Side-chain swaps in a minibinder against a DUF4286 protein

The target is a DUF4286 domain-containing protein from Bacteroidota.

Target sequence: MNKPGTNEANSSRDEEVAIIYNLTVKVDPFIADRWLQWLLEEHAPEIVKTGCFTDFKVVRLLEVDDSEGPTFAIQYHAASKADYNRYNEIYAADMRKKSFDKWGDRFLAFRSVMQVVK

Starting binder sequence: QIEFDIGGNYTPDELKELIKKFMKENGIKNVKFGDEGFKFEYDDISINMLIKLATYIMKELRKKQ

Here is the predicted structure of the unmutated complex.
Amino acid sequence: MNKPGTNEANSSRDEEVAIIYNLTVKVDPFIADRWLQWLLEEHAPEIVKTGCFTDFKVVRLLEVDDSEGPTFAIQYHAASKADYNRYNEIYAADMRKKSFDKWGDRFLAFRSVMQVVK
Amino acid sequence: QIEFDIGGNYTPDELKELIKKFMKENGIKNVKFGDEGFKFEYDDISINMLIKLATYIMKELRKKQ
Repeated sequence: MNKPGTNEANSSRDEEVAIIYNLTVKVDPFIADRWLQWLLEEHAPEIVKTGCFTDFKVVRLLEVDDSEGPTFAIQYHAASKADYNRYNEIYAADMRKKSFDKWGDRFLAFRSVMQVVK
Repeated sequence: QIEFDIGGNYTPDELKELIKKFMKENGIKNVKFGDEGFKFEYDDISINMLIKLATYIMKELRKKQ
């Protein structure tokens, strides 16, 4: 049965592919434990609560330069490009501001946006 | 499509010059800079090299403290 005036499902076809929003973060060694606790308990859950992502995964990178601190990857899984686009347009700036307000220069992040390939 | 989020006291021009210096010292070519947020063409950059770049930037940030 067709729903009159509801075309959003059709407009989202360009955005049906699953997306991984990946942050690779180098963290000052003197704050790394507190940063990780904050990330796992507060920041990443808040990002998932936006409804734009279904979950997150955090890993620590091995066999990389740790002389200025450990490196983590945080992967947020979006069911569609539309979900990622909504996060980027509505929430991303505020979430970045919260991170910088709390930790200042004590971390540096690379962002990459990836399409899931079967 | 790798994009840097870098906080701190650097201006965009200062950060760009640090990245250019690092890239030259490491023989990396084909780097393109965007207008806002630094976006890299990653044809010639491994994740290990990006982490070396991050380490380099973190050292320079400490010098400004």

All structures and binding outcomes here come from computation, not measurement.

1. What does F4L do in the binder's first strand, where Phe4 rests against target Leu108 and Phe110? Prediction: The swap is predicted to be neutral. Leu4 touches the same residues, so this hydrophobic patch apparently does not require an aromatic partner here. The starting design remains the current lead.

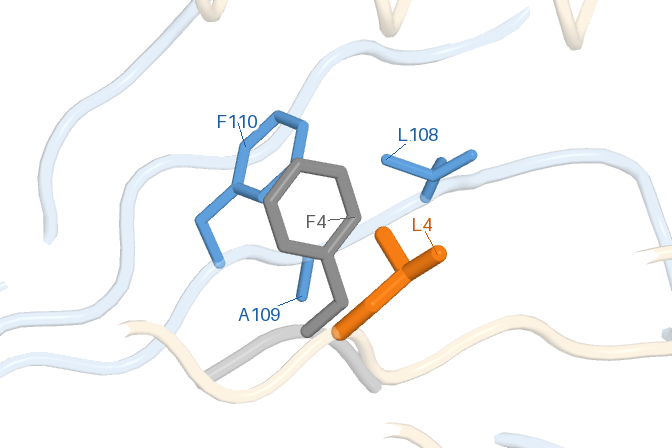
F4L beside target Leu108, Ala109 and Phe110, with the old side chain gray, the new one orange and target residues blue. These views use one predicted model apiece and draw its polar contacts as dashes; the description keeps to bonds found in a majority of the models.

2. Binder Gln1 grazes target Arg111, while Ile51, in the binder's second helix, meets target Val64 and Thr71. How does Q1G+I51L fare? Prediction: Predicted binding is unchanged, and neither swap is kept. Gly1 has no lasting contact, and Leu51 meets target Leu61, Val64 and Phe110. Binder Ala54 and Thr55 lose target Phe110 and Asp65, respectively, so gains and losses may cancel.

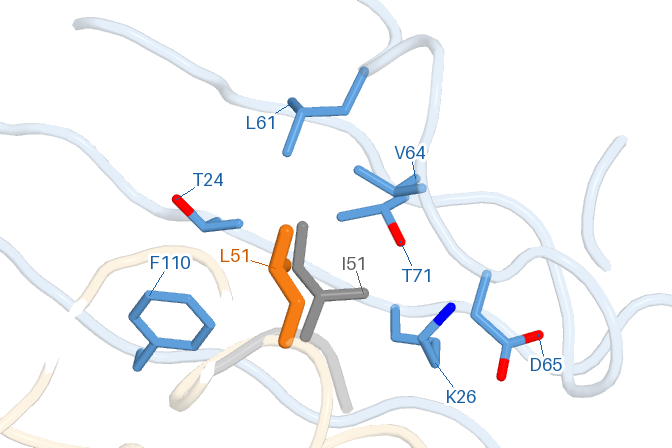
I51L among target Leu61, Val64, Thr71 and Phe110.

3. What follows from N48W+A54F in the second helix, where Asn48 brushes target Val64 and Ala54 lies against target Lys26 and Phe110? Prediction: Predicted affinity holds about steady, so the current lead stays. Trp48 settles against target Val64, and Phe54 adds target Leu108 and Ala109 to alanine's partners. Binder Ile47 gains target Phe110, while binder Ile51 loses target Thr71. There seems to be room for these rings, but no net reward.

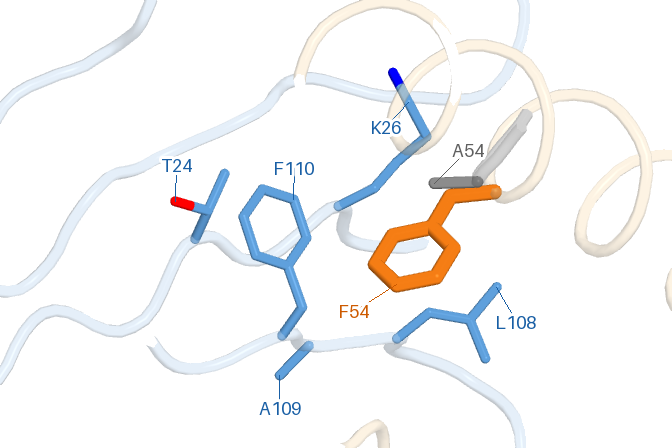
A54F near target Lys26, Leu108, Ala109 and Phe110.

4. In the first strand, binder Asp5 touches target Arg96, forms a salt bridge with Arg111 and shares a backbone hydrogen bond with Ala109. In the second helix, binder Thr55 meets target Lys26, Asp65 and Glu68. What does D5N+T55H do? Prediction: The pair is predicted to be neutral and is set aside. Asn5 retains only the backbone bond, while His55 keeps threonine's partners. Binder Ile51 trades target Thr71 for Phe110, which binder Ala54 loses. The salt bridge may be dispensable here, unless histidine compensates for its loss.

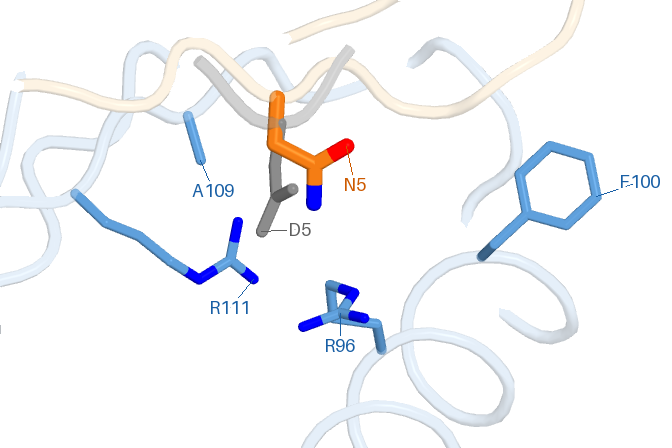
D5N with target Arg96, Phe100, Ala109 and Arg111.

5. How does T55N+Q65R fare, given that Thr55 lies against target Lys26, Asp65 and Glu68 and the binder's terminal Gln65 has no stable contact? Prediction: Predicted binding is improved, and this design becomes the current lead. Asn55 hydrogen-bonds to target Lys26 and Asp65. Binder Arg65 forms salt bridges with target Asp28 and Asp105 and bonds to the Asp105 backbone, despite lying against the target's positively charged Arg106. An amide can both donate and accept hydrogen bonds, and arginine complements acids, so either swap could be responsible.

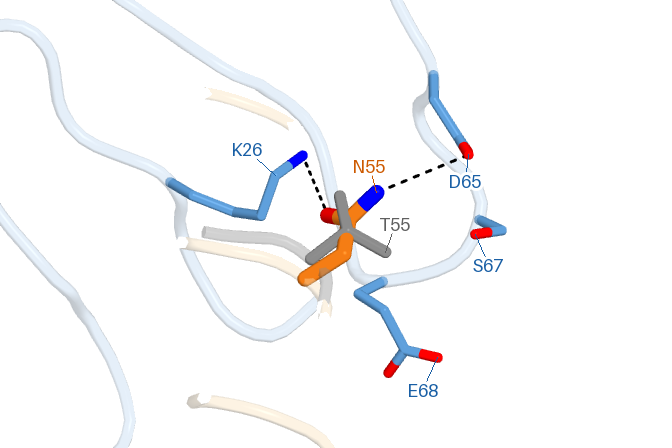
T55N amid target Lys26, Asp65, Ser67 and Glu68.

6. Along the second helix, binder Ala54 contacts target Lys26 and Phe110, and binder Met58 contacts target Asp28, Arg106 and Leu108. What happens with A54I+M58L? Prediction: Predicted affinity decreases sharply, and the pair is dropped. The binder cannot be placed reliably, leaving no contacts to interpret. Branched side chains may fit poorly here, though size alone at position 54 is an unlikely cause, since design 3 tolerates phenylalanine.

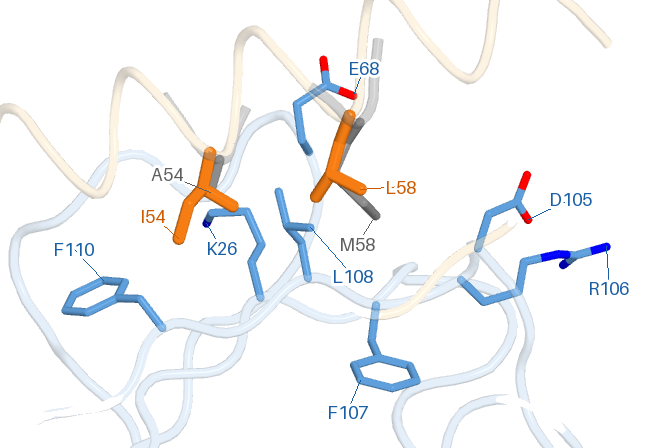
A54I+M58L near target Lys26, Arg106, Leu108 and Phe110.

7. What is the effect of M58K+K59N, which replaces the methionine facing target Asp28, Arg106 and Leu108 and the neighboring lysine touching target Glu68? Prediction: The pair is predicted to be deleterious and is not kept. Lys58 meets target Lys26 and Leu108, and Asn59 still touches Glu68. Binder Arg65 loses its bridge to target Asp28 and its contact with Arg106. That loss, or a new positive charge beside target Lys26, may account for the decline.

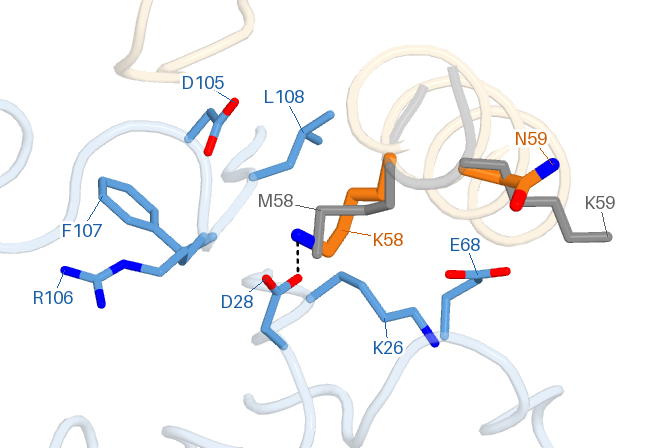
M58K+K59N with target Lys26, Asp28, Glu68 and Leu108.

8. Binder Gly7, in a loop, only skims target Phe107, Leu108 and Ala109, while binder Lys59 touches target Glu68. Does G7Y+K59R make a difference? Prediction: Predicted binding is unchanged, and the current lead stands. Tyr7 reaches target Lys97 and Phe100, Arg59 forms a salt bridge with Glu68, and binder Phe4 gains target Leu108. The contacts do not explain why these additions bring no benefit.

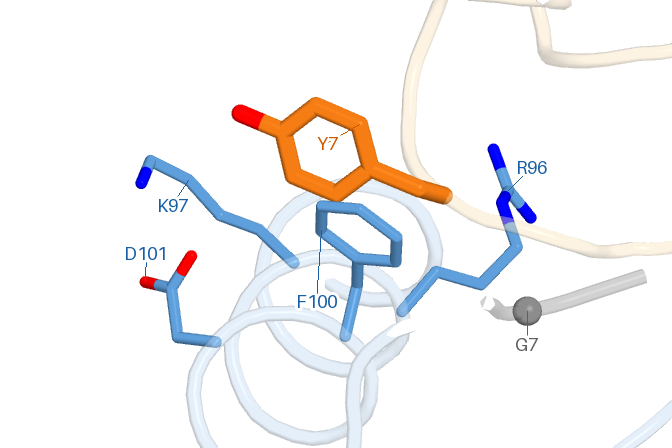
G7Y near target Lys97 and Phe100, with the old binder laid onto the new pose.

9. What does I2V+F4W do in the first strand, where Ile2 lightly touches target Arg111 and Ser112 and Phe4 leans on target Phe110? Prediction: These swaps are predicted to be neutral, and neither carries forward. Val2 meets Ser112, and Trp4 stays on Phe110. Binder Met58 gains target Lys26, Val27 and Glu68, while binder Arg62 loses its bridge to target Asp28. The larger ring finds no new partner, which may be why it offers no evident advantage.

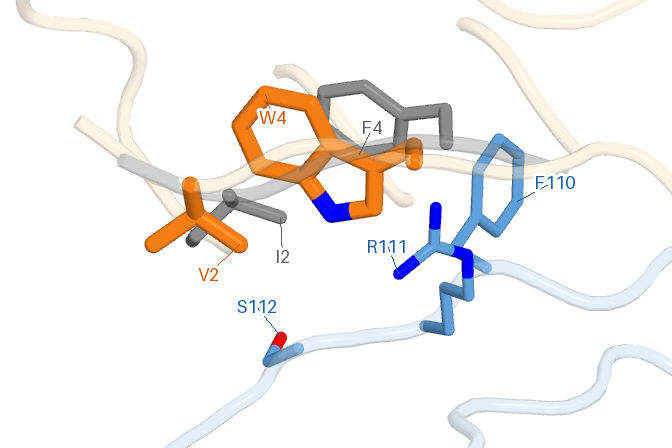
I2V+F4W beside target Phe110, Arg111 and Ser112.

10. Binder loop residue Gly8 grazes target Phe100, Gly104 and Asp105, and binder Ile51 contacts target Val64, Asp65 and Thr71. How does G8S+I51L compare? Prediction: Predicted affinity stays about level, leaving the current lead in place. Ser8 has no persistent contact, and Leu51 meets target Leu61 and Val64. Together with design 2, this suggests that either aliphatic side chain serves at position 51.

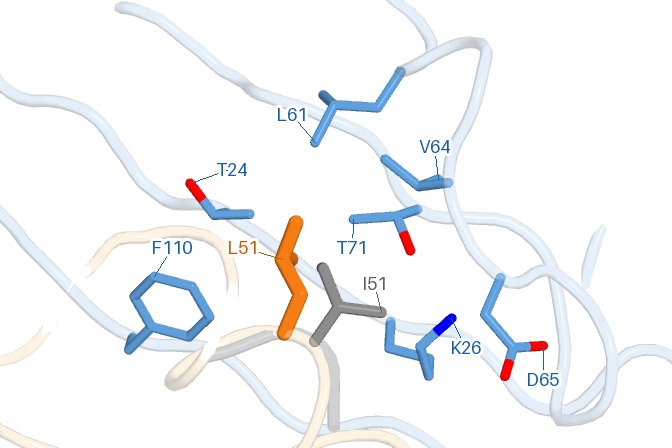
I51L with target Leu61, Val64, Asp65 and Thr71.

11. In the second helix, binder Met58 touches target Asp28, Arg106 and Leu108, and binder Arg62 forms salt bridges with target Asp28 and Glu68. What comes of M58W+R62F? Prediction: Predicted binding is reduced, and both swaps are discarded. The modelled complex is too uncertain to assign contacts. Crowding by tryptophan and removal of a positive charge facing acids are both plausible causes.

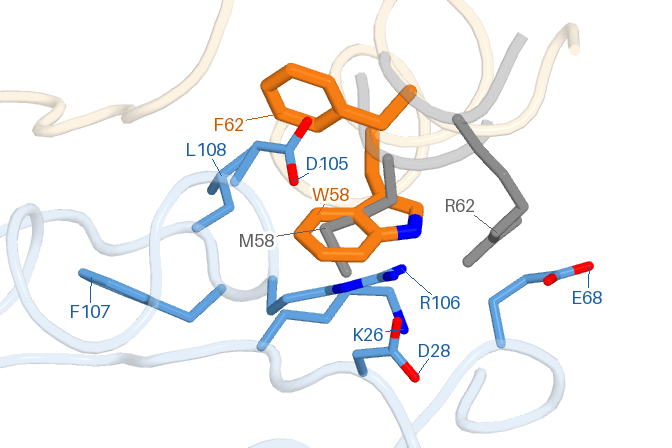
M58W+R62F near target Asp28, Glu68, Arg106 and Leu108.

12. Binder Glu3 holds target Arg111 through a backbone hydrogen bond and a salt bridge, and binder Phe4 contacts target Phe110. What does E3I+F4L do to this strand? Prediction: Predicted affinity increases, and both swaps enter the current lead. Ile3 keeps the backbone bond and lies along Arg111, while Leu4 touches target Leu108 and Phe110. Binder Asp5 gains target Phe100, and binder Met58 gains target Lys26. Isoleucine's preference for strands may help. F4L alone is neutral in design 1, but that background differs, so the credit remains uncertain.

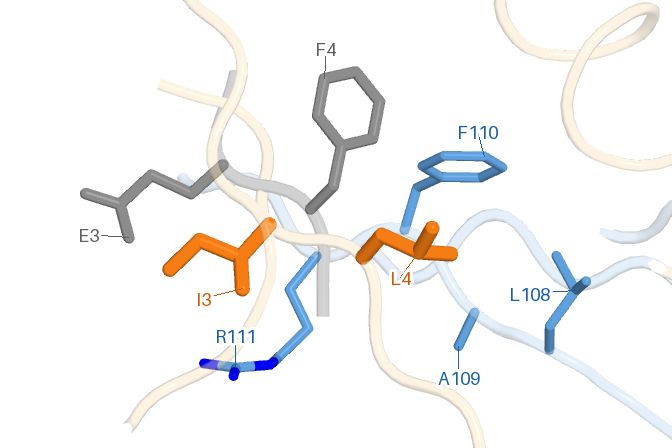
E3I+F4L alongside target Leu108, Ala109, Phe110 and Arg111.

13. Binder Asn55 hydrogen-bonds to target Lys26 and Asp65, and binder Met58 now sits against target Lys26, Asp28 and Leu108. How does N55W+M58S fare? Prediction: The pair is predicted to be strongly deleterious, so the current lead stays. No trustworthy arrangement of the complex emerges. Tryptophan probably cannot reproduce the amide's bonding, and serine may be too short to fill methionine's space, but their effects cannot be separated.

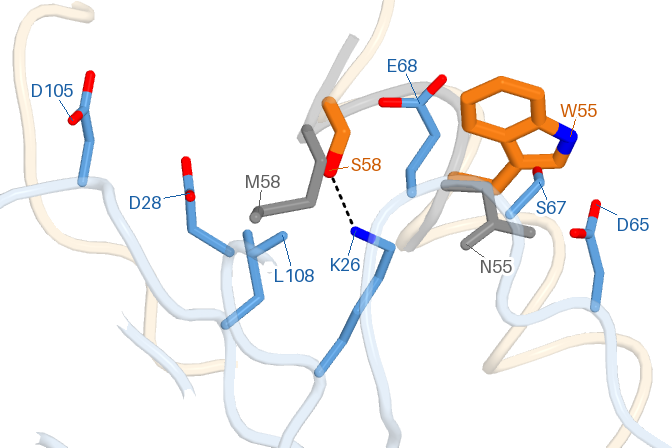
N55W+M58S among target Lys26, Asp28, Asp65 and Leu108.

14. What about L61F alone, late in the second helix, where Leu61 touches target Asp105? Prediction: The swap is predicted to be beneficial and joins the current lead. Phe61 keeps the same partner, while binder Asp5 gains target Arg96 and binder Arg62 loses its bridge to target Asp28. The gain belongs to this swap, although the contacts do not clearly explain it. The broad ring may cover the surface better or steady the helix.

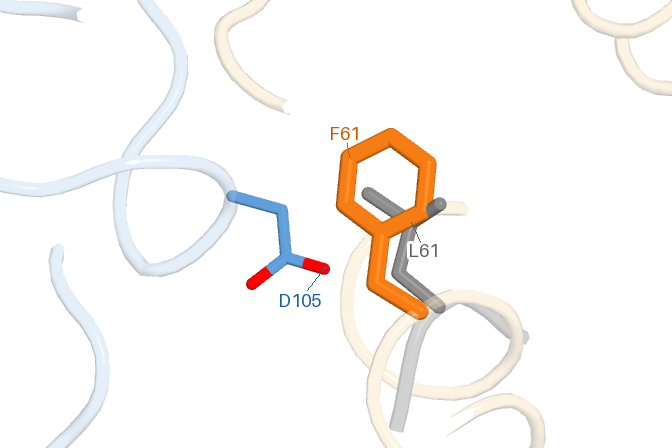
L61F next to target Asp105.

15. Binder Leu4 meets target Leu108 and Phe110. Binder Asp5 touches target Arg96 and Phe100, bridges to Arg111 and pairs with the Ala109 backbone. What follows from L4F+D5E? Prediction: Predicted affinity decreases, and the pair is left behind. Phe4 contacts only Phe110. Glu5 adds a salt bridge to Arg96 but loses Phe100 and the backbone bond. The extra charge pairing may not repay poorer strand pairing and hydrophobic contact, and either swap could contribute.

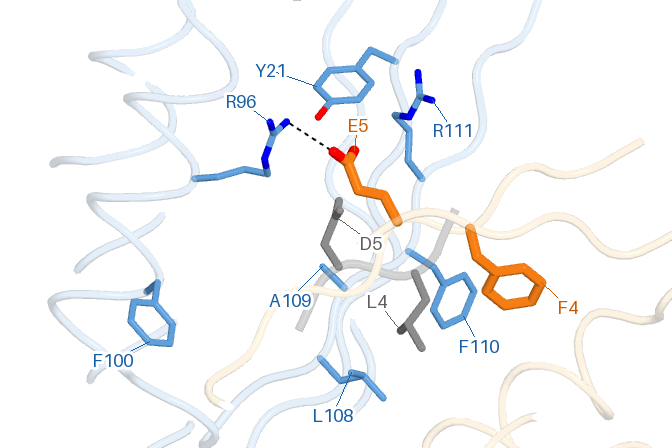
L4F+D5E with target Arg96, Phe100, Leu108, Ala109, Phe110 and Arg111.

16. Binder Gly8 skims target Gly104 and Asp105, and Tyr42, in the binder's third strand, just reaches target Ser112. What does G8P+Y42M do? Prediction: Predicted binding is improved, making this design the current lead. Pro8 only brushes target Phe100, Met42 has no lasting target contact, and binder Ile47 gains target Leu61. These contacts explain little. Proline might stiffen the loop, or methionine might adjust the binder's own packing.

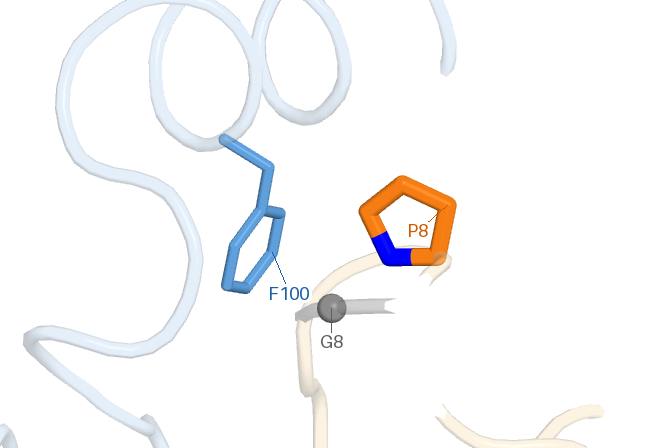
G8P near target Phe100, with the old binder laid onto the new pose.

17. How does L4Y+R65H fare, when Leu4 contacts target Leu108 and Phe110 and binder Arg65 bridges to target Asp28 and Asp105? Prediction: Predicted binding is greatly reduced, and neither swap is retained. Tyr4 touches only Phe110, and His65 makes no stable contact. Since other aromatic residues are tolerated at position 4 in earlier designs, the lost salt bridges are a likely factor. A cost from placing tyrosine's hydroxyl near a hydrophobic patch is also possible.

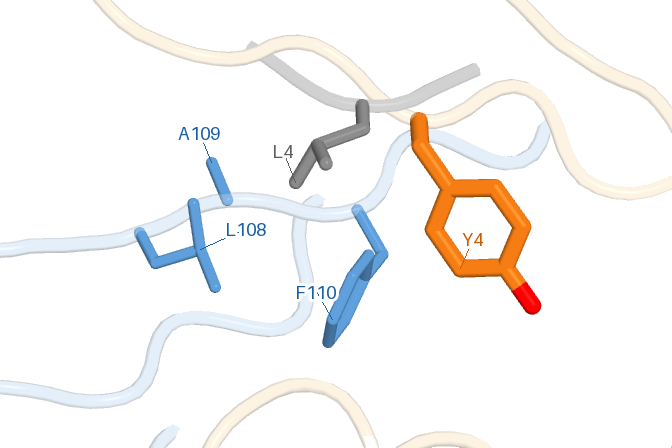
L4Y beside target Leu108, Ala109 and Phe110.

18. Binder Ile3 lies along target Arg111 and bonds to its backbone. Binder Asn55 hydrogen-bonds to target Lys26 and to the side chain and backbone of Asp65. What is the effect of I3S+N55H? Prediction: Predicted affinity decreases steeply, and the current lead stands. Ser3 keeps the Arg111 contacts, and His55 bonds to Lys26 but no longer to Asp65. Binder Ile51 loses target Asp65 and Thr71, and binder Met58 loses target Phe107. Histidine may match threonine, as in design 4, yet fall short of asparagine, while serine may also weaken the strand.

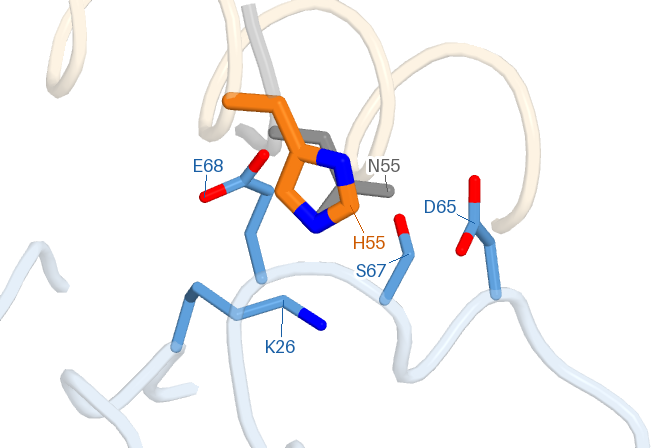
N55H amid target Lys26, Asp65, Ser67 and Glu68.

The best design overall carries E3I+F4L+G8P+Y42M+T55N+L61F+Q65R. Its predicted binding is greatly improved over the start, and its interface is modelled with confidence.

Final binder sequence: QIILDIGPNYTPDELKELIKKFMKENGIKNVKFGDEGFKFEMDDISINMLIKLANYIMKEFRKKR

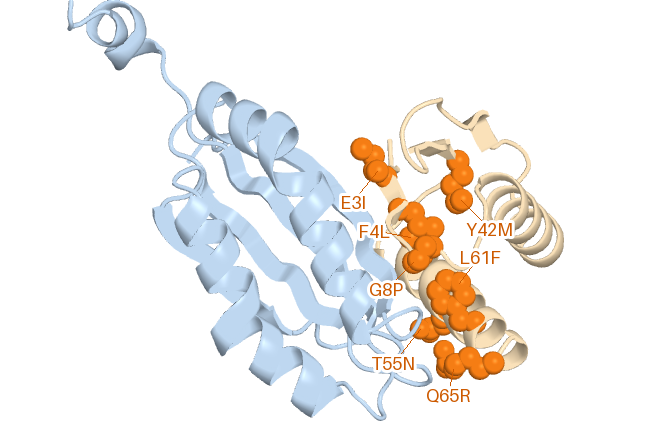
The whole final complex, with the target pale blue, the binder pale orange and side chains that differ from the start as orange spheres.

The predictions favor a binder whose first strand pairs with the target backbone, position 3 with target Arg111 and position 5 with target Ala109. The favored strand has isoleucine at 3, hydrophobic leucine at 4 against target Leu108 and Phe110, and the short acid aspartate at 5, which preserves the pairing while bridging to Arg111.

On the second helix, the predictions favor a nonpolar face: binder Leu50, Leu53, Ala54 and Ile57 cover the same hydrophobic patch, and isoleucine or leucine at 51 meets target Val64. Beside this face they favor a small amide at 55 for target Lys26 and Asp65, flexible methionine at 58 between target Lys26 and Leu108, and phenylalanine at 61. Arginine at 62 complements target Glu68, and arginine at 65 complements target Asp28 and Asp105. Binder Pro8 and Met42 are favored as a pair despite scant direct contact.

The predictions argue against replacing binder Met58, Asn55 or Arg65, or lengthening Asp5, with the caution that each such setback involves a second swap. They also offer little reason to add bulky rings or salt bridges just to increase contact, especially at the expense of backbone pairing or the hydrogen bonds around position 55.